# Reading a Designed Interface, One Mutation at a Time

The target is the ribosomal RNA adenine methylase transferase N-terminal domain-containing protein from Bacteroidota, possibly one domain of a longer chain.

Target sequence: MAIIGNFPYNISSQIFFKVLDYKDQVKEVVCMIQKEVAERLTAKSGSKVYGILSVLLQAFYDLEYLFAVGPQVFSPAPKVQSAVIRLRRNSTLQLDVDEKLFFRVVKAGFQQRRKTLRNALKPLLPATKQPPLLLAKRAEQLTVTDFVALTKYIAMG

Starting binder, a 63-residue minibinder: LRNFGGNVVDISDEQLQEMIEIAKESGEPYIVFPFQDGILMFRLSEPSPELEIIAEEFLKIYQ

Here is the predicted structure of the unmutated complex.
Amino acid sequence: MAIIGNFPYNISSQIFFKVLDYKDQVKEVVCMIQKEVAERLTAKSGSKVYGILSVLLQAFYDLEYLFAVGPQVFSPAPKVQSAVIRLRRNSTLQLDVDEKLFFRVVKAGFQQRRKTLRNALKPLLPATKQPPLLLAKRAEQLTVTDFVALTKYIAMG
Amino acid sequence: LRNFGGNVVDISDEQLQEMIEIAKESGEPYIVFPFQDGILMFRLSEPSPELEIIAEEFLKIYQ
Repeated sequence: MAIIGNFPYNISSQIFFKVLDYKDQVKEVVCMIQKEVAERLTAKSGSKVYGILSVLLQAFYDLEYLFAVGPQVFSPAPKVQSAVIRLRRNSTLQLDVDEKLFFRVVKAGFQQRRKTLRNALKPLLPATKQPPLLLAKRAEQLTVTDFVALTKYIAMG
Repeated sequence: LRNFGGNVVDISDEQLQEMIEIAKESGEPYIVFPFQDGILMFRLSEPSPELEIIAEEFLKIYQ
């Protein structure tokens, strides 16, 4: 199944979480969204705009920034810029971890974005002798692969 | 310009057509739902009760 349309800013995140709920059926999305949202979703680790949906969508989809929609294209001009992006289901059918735990780890990490992951994930962390070095980092510094490795650590104790 | 439910959509016919052409690369049919603030289209490889239920869940977000 493919989805094509404009996703209004007030519901765009809700639509993308629904896309993740149906990642086994939704193979492609082509959407016009607010330019700020497009930049966030396509952002790489280390960027200030990198966030929860950046990690979650990039785990299961290849994201492509297609083009920006200029304000001079229509009359009256829109107040905010839009962009068109494309999502294509990637080769990752399932993560090598419990996906509900992965979503919880990513969400918890970004909810305390100014803290180290050791502090942000404290209620989820097992007692262990060899915690990963990733715990000294903040959520915005972790790649998708890093979050999978961190989730494996949490799952195994 | 395309009118969806009484509003002018801030997208050119050329840009809308380009989005449609990108999505058509698989050669599968669309189901199109025009809205006041834009459009939502679904391409189903083969219509099924499961895929129709999923499409309805996306439509509920717009309502």

All structures below, and all verdicts on whether a mutation helps, hurts or changes nothing, are calculated estimates, not laboratory measurements.

## Helix 2, the first loop and the strands

Q: The starting design is the first incumbent. Phe58 lies in the binder's helix 2. What happens with Phe58Asn, which swaps a large aromatic ring for a small polar amide?

A: The mutation is predicted to be severely damaging, and the incumbent stays. Phe58 packs against the target's Ile3, Ile15, Lys18, Val19 and Val26, a mostly greasy patch. With Asn58 the model no longer settles on a trustworthy placement. A likely reason is that a short polar side chain cannot replace the ring's hydrophobic contact.

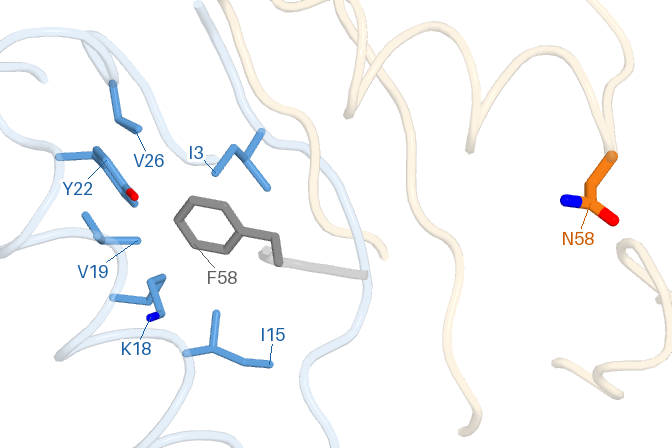
Phe58Asn, with the old side chain in gray, the new one in orange and target residues, including Ile3, Ile15, Lys18 and Val19, in blue. Each close-up shows one of several predicted models, with close polar atoms joined by dashes; the text goes by what most predictions agree on, which may be fewer bonds.

Q: Asp10 sits in a loop near the start of the binder. Does Asp10Asn, which removes a negative charge but barely changes the size, matter?

A: Hardly: the mutation is predicted to be tolerated, with no clear gain or loss, so the incumbent is kept. Asp10 packs on the target's Phe74, while Asn10 only grazes it, and the whole pose shifts somewhat. Since Asp10 has no charged partner on the target, losing its charge probably costs little.

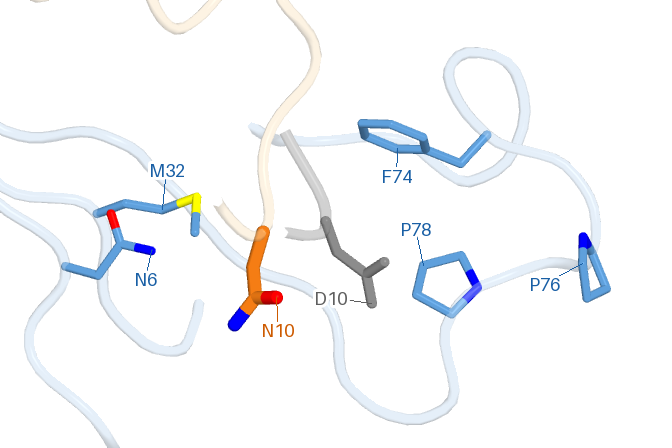
Asp10Asn, drawn with target residues Asn6, Met32, Phe74, Pro76 and Pro78.

Q: Met41 is in strand 2 of the binder. Can Met41Phe, which trades a flexible hydrophobic chain for a rigid aromatic one, do the same job?

A: Computed binding goes down, and the design is set aside. In the incumbent, Met41 packs on the target's Ile4 and also pairs with it backbone to backbone. Phe41 leaves the model without a dependable pose, so neither contact can be counted on. Phe is just as hydrophobic in character, so the trouble may be its bulk and stiffness.

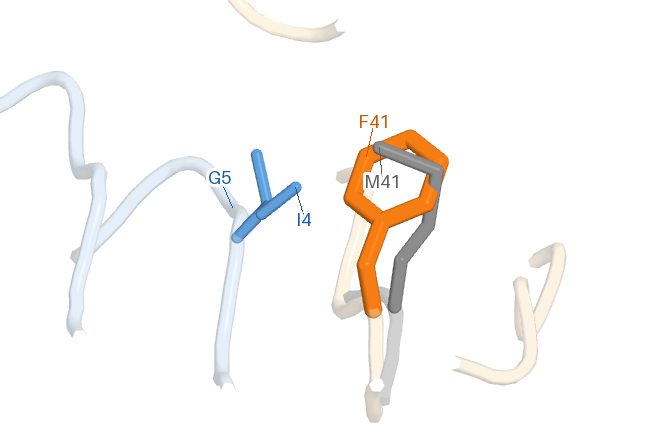
Met41Phe beside target residues Ile4 and Gly5.

Q: Tyr62 is near the end of helix 2. What does Tyr62Ser do, keeping a hydroxyl but losing the aromatic ring?

A: This mutation is predicted to be damaging, and the incumbent holds its place. Tyr62 packs on the target's Pro8, Ile11 and Ile15, and its side chain hydrogen-bonds to the backbone of Asn6. No reliable placement emerges for Ser62. The small side chain probably leaves much of the ring's contact area empty.

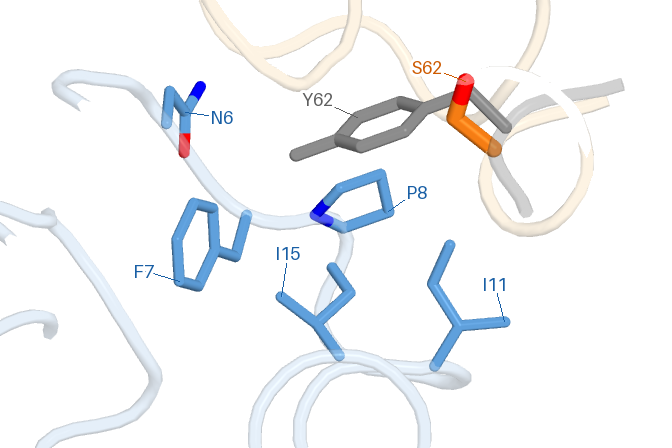
Tyr62Ser, with target residues Asn6, Phe7, Pro8, Ile11 and Ile15.

Q: Tyr30 belongs to strand 1 of the binder. Tyr30Phe removes only a hydroxyl group. Is that too little to notice?

A: Apparently not, as computed binding drops and the incumbent is retained. Tyr30 packs on the target's Ile4; for Phe30 the model finds no pose it can trust. The listed contacts do not explain this, because Phe could in principle pack on Ile4 as well, and no hydrogen bond from Tyr30 to the target is seen.

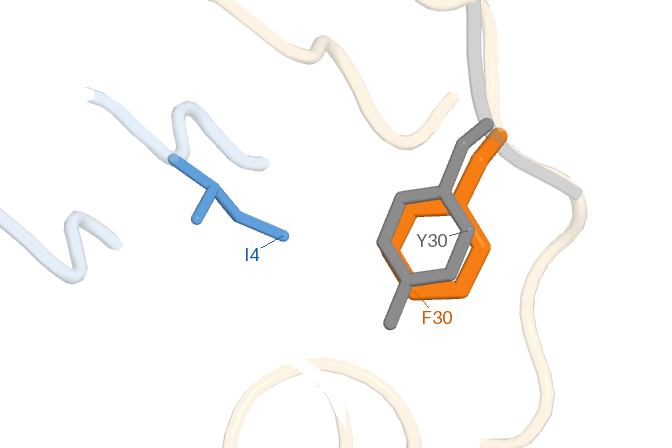
Tyr30Phe next to target residue Ile4.

## Along the two helices

Q: Glu57 lies in helix 2, one position before Phe58. What follows from Glu57Ile, which replaces an acid with a branched hydrophobic side chain?

A: A large predicted loss follows, so the design is not carried forward. Glu57 forms a salt bridge with the target's Lys18, hydrogen-bonds to Tyr22 and packs on Tyr22 too. With Ile57 the predicted complex loses any firm arrangement. Ile has no charge to offer Lys18, which is a plausible source of the damage.

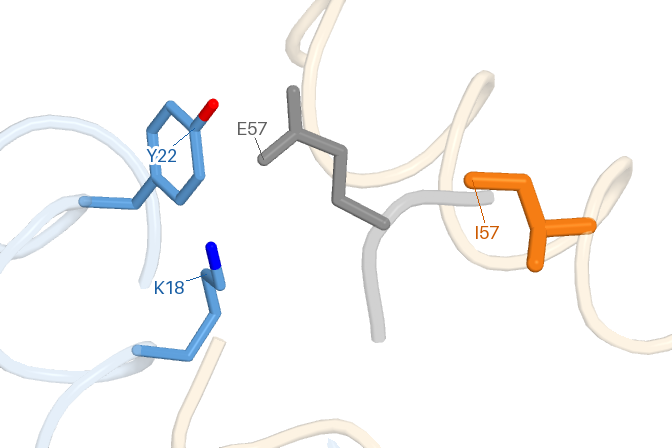
Glu57Ile, with target residues Lys18 and Tyr22.

Q: Gln15 is in helix 1 of the binder. Is Gln15Leu, a polar amide exchanged for a hydrophobic side chain of similar length, an asset or a liability?

A: The mutation is predicted to be advantageous, and this design becomes the new incumbent. Both Gln15 and Leu15 pack on the target's Phe67, but Leu is probably the better match for an aromatic neighbor. The pose also shifts: Ile20 now packs on the target's Ile4, and Ile22 and Ala23 on its Val30. In exchange, Leu44 leaves Met1, Leu51 leaves Gln25, and Glu57 loses its hydrogen bond to Tyr22.

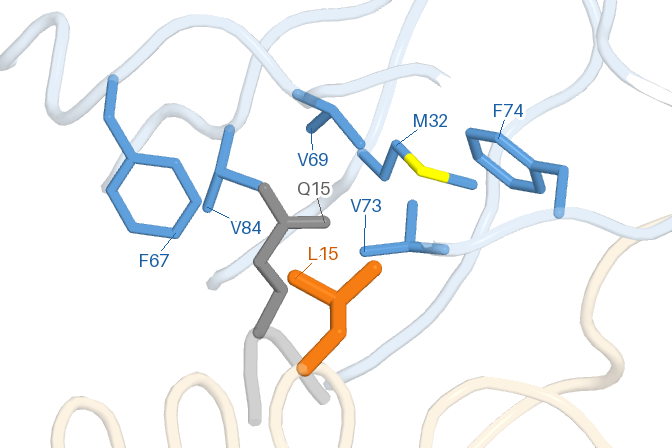
Gln15Leu, with target residues Met32, Phe67, Val69, Val73, Phe74 and Val84.

Q: Leu15 is now part of the incumbent. Back at position 58, does Phe58Thr fare differently from Asn, given that Thr carries a methyl group?

A: No, it is again predicted to be strongly damaging, and the incumbent survives. Phe58 still packs on the target's Ile3, Ile15, Lys18, Val19 and Val26, and Thr58 again yields no convincing pose. One methyl group seems a poor substitute for a whole aromatic ring.

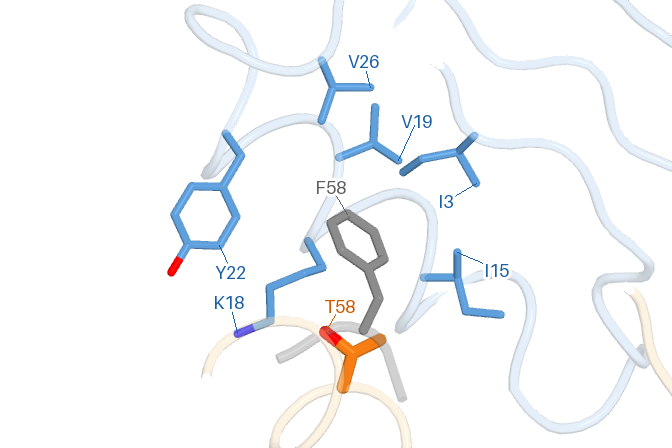
Phe58Thr, with target residues including Ile3, Ile15, Lys18, Val19 and Val26.

Q: Glu50 is in helix 2. What does Glu50Asp change, with the same charge on a slightly shorter side chain?

A: Computed binding goes down, so the incumbent is unchanged. Glu50 makes only a marginal contact with the target's Gln25, and the shorter Asp50 makes no lasting one. Elsewhere, Ser26 loses its hydrogen bond to the target's Glu28, and Phe35 its packing on Asn6. How so modest a mutation leads to these distant losses is not clear from the contacts.

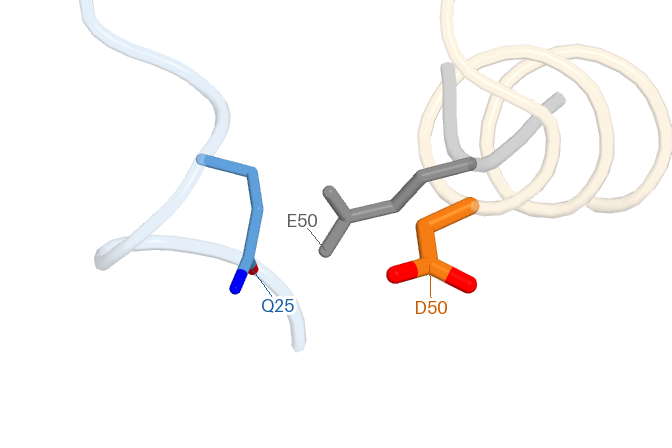
Glu50Asp, with target residue Gln25.

Q: Ile61 sits in helix 2, one residue before Tyr62. Can Ile61Gln, a polar side chain in place of a hydrophobic one, be absorbed?

A: It is predicted to be highly damaging, and the design is dropped. Ile61 packs on the target's Ile11, Gln14, Ile15 and Lys18, whereas Gln61 leaves the model unsure where the binder sits. Although polar residues line part of this site, the two isoleucines probably favor a hydrophobic partner.

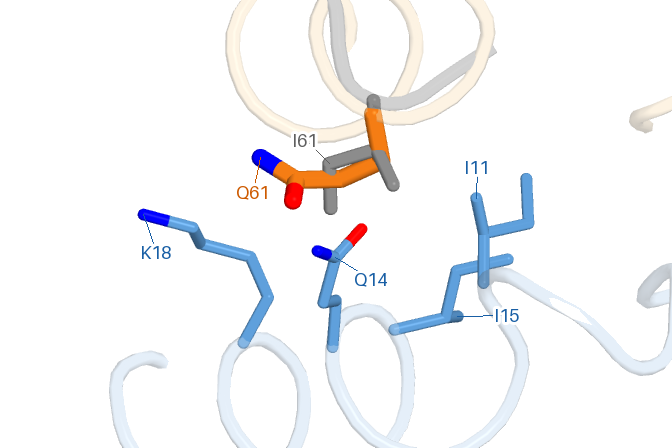
Ile61Gln, with target residues Ile11, Gln14, Ile15 and Lys18.

Q: Ala23 is in helix 1. What becomes of Ala23Glu, which puts a long, negatively charged side chain where there was a single methyl group?

A: The result is roughly neutral, so the incumbent remains. Ala23 packs on the target's Ile4 and Val30; Glu23 reaches Ala2 and Glu28 as well, but its charge lies near the like charge of Glu28. The pose shifts, and the backbones of Asp37 and Ile39 gain hydrogen bonds with Asn6. Meanwhile Ile20 loses Ile4, and Ser26 loses its contacts with Glu28. The wider reach and the charge repulsion may roughly cancel.

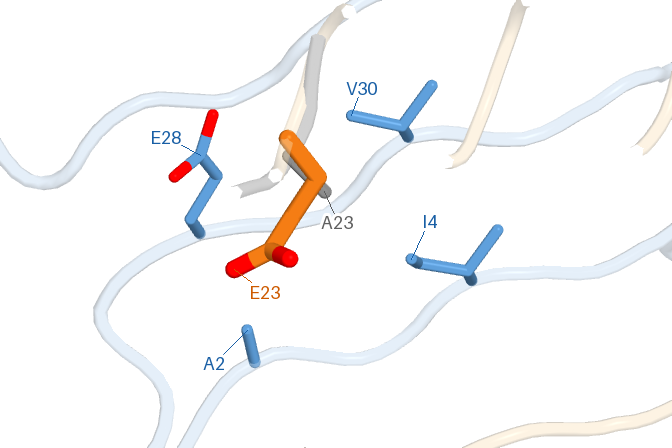
Ala23Glu, with target residues Ala2, Ile4, Glu28 and Val30.

Q: Glu25 is two positions further along helix 1. Does Glu25Gln, nearly the same shape without the charge, hold up?

A: Not well: the mutation is predicted to be damaging, and the incumbent is kept. Glu25 forms a salt bridge with the target's Arg86, while the neutral Gln25 scarcely meets it. The binder's Glu28 also loses its hydrogen bond to the backbone of Met1 and its packing there, though Tyr62 gains packing on Pro8. Loss of the charge pair is the likeliest cause.

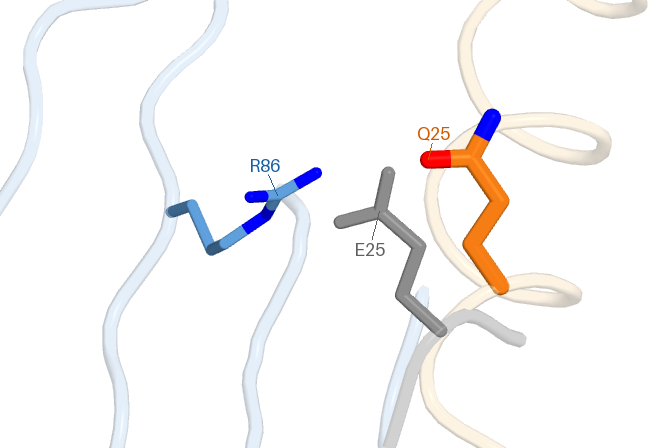
Glu25Gln, with target residue Arg86.

## Strand 1, the N-terminal loop and helix 2 again

Q: Val32 is in strand 1. Is Val32Leu, just one carbon larger and equally hydrophobic, a safe exchange?

A: Computed binding falls, and the incumbent stays in place. Val32 packs on the target's Ile4, but Leu32 keeps no stable contact with the target. Leu15 gains Met32 and Leu51 gains Gln25, while Met19 loses Val30 and Val84, and Ala23 loses Val30. The extra bulk may not fit, though that is only a guess.

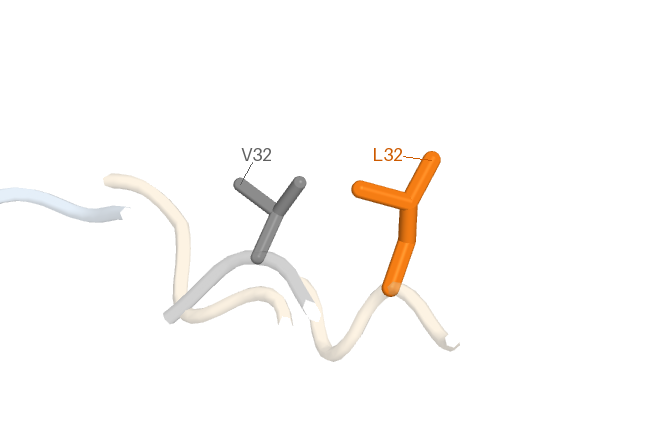
Val32Leu, where no target residue is close enough to be drawn.

Q: Pro34 is also in strand 1. What does Pro34Ala do, replacing a rigid ring with a small methyl group?

A: Computed binding goes up by a large margin, and this design takes over as the incumbent. The contact at position 34 does not explain it, since both Pro34 and Ala34 only brush the target's Asn6. The gains lie in the N-terminal loop: Phe4 packs on Pro8 and Ile11, and Asn7 pairs with Tyr9 backbone to backbone. Ser26 loses Glu28, Val32 loses Ile4 and Phe35 loses Asn6. Possibly Ala frees the chain from proline's rigidity.

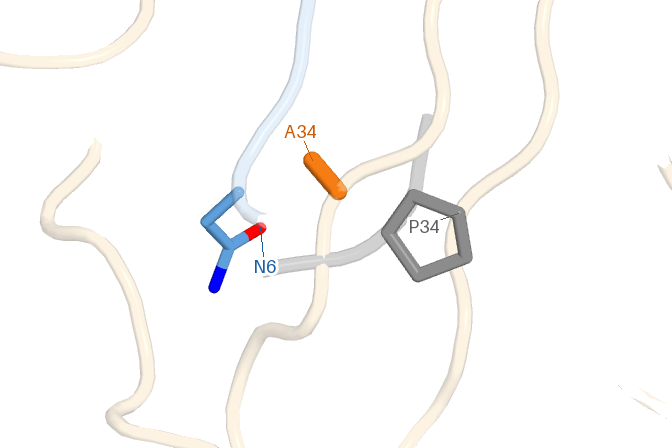
Pro34Ala, with target residue Asn6.

Q: The incumbent now carries Leu15 and Ala34. Asn7 sits in its N-terminal loop. Does Asn7Phe, a large aromatic side chain for a small polar one, make a difference?

A: Very little, as the mutation is predicted to be tolerated without being an improvement, and the incumbent stands. Both residues pack on the target's Tyr9 and Asn10 and keep the backbone pairing with Tyr9. Gly6 adds a hydrogen bond from its own backbone to Tyr9. With the main contacts preserved, a near-even result is unsurprising.

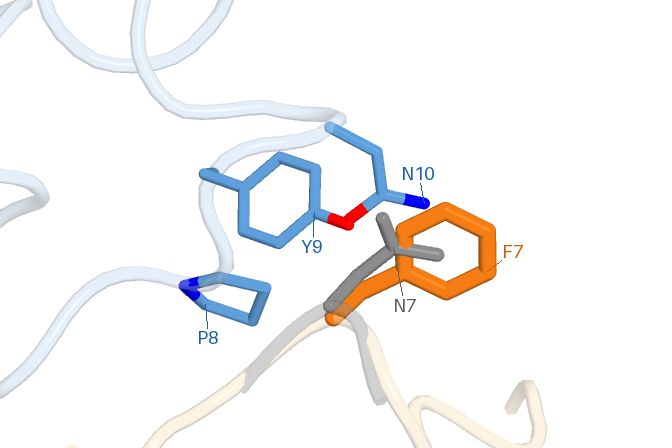
Asn7Phe, with target residues Pro8, Tyr9 and Asn10.

Q: Position 58 in helix 2 comes up once more. Can Phe58Asp, small and negatively charged, succeed with a lysine in the neighborhood?

A: It is predicted to be severely damaging, and the incumbent is not replaced. Phe58 packs here on the target's Ile3, Ile15, Lys18 and Val19, and Asp58 gives no pose worth relying on. Any attraction to Lys18 evidently does not make up for placing a charge among hydrophobic residues.

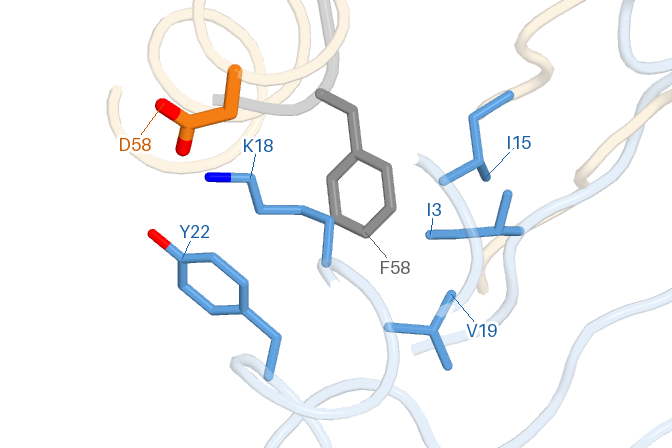
Phe58Asp, with target residues Ile3, Ile15, Lys18, Val19 and Tyr22.

## The whole interface

The best design overall is the starting binder with Gln15Leu/Pro34Ala, predicted to bind far better than the start.

Final sequence: LRNFGGNVVDISDELLQEMIEIAKESGEPYIVFAFQDGILMFRLSEPSPELEIIAEEFLKIYQ

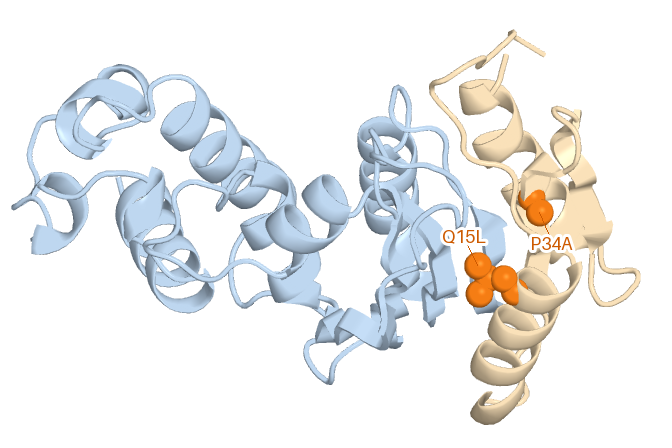
The whole final complex, with the target in pale blue, the binder in pale orange and the side chains that differ from the start as orange spheres.

## What this target wants from a binder

The predictions favor a hydrophobic face on helix 2, set against the target's Ile3, Ile11, Ile15 and Val19. Position 58 wants a large aromatic side chain: Asn, Thr and Asp all fail badly there in the model. Position 61 favors Ile over Gln, and position 62 favors Tyr over Ser.

Charge matters at two points on the rim. Glu57 faces the target's Lys18 and Glu25 faces its Arg86, and the one neutral replacement tried at each is predicted to hurt. Near the target's Glu28, a new negative charge at position 23 brings no gain.

On helix 1, position 15 favors Leu against Phe67. In strand 1, Tyr30 and Val32 are best left alone, since even small mutations are predicted to cost binding. Pro34Ala brings the larger of the two gains, but its cause is uncertain. Met41 also looked sensitive, although it was tested only in the starting design, and strand 2 no longer contacts the target in the final one.

Positions 7, 10 and 23 tolerate the single mutation tried at each. The advice the predictions support is to keep the greasy core of helix 2, keep its flanking acids, and avoid polar or shortened side chains where the target is hydrophobic.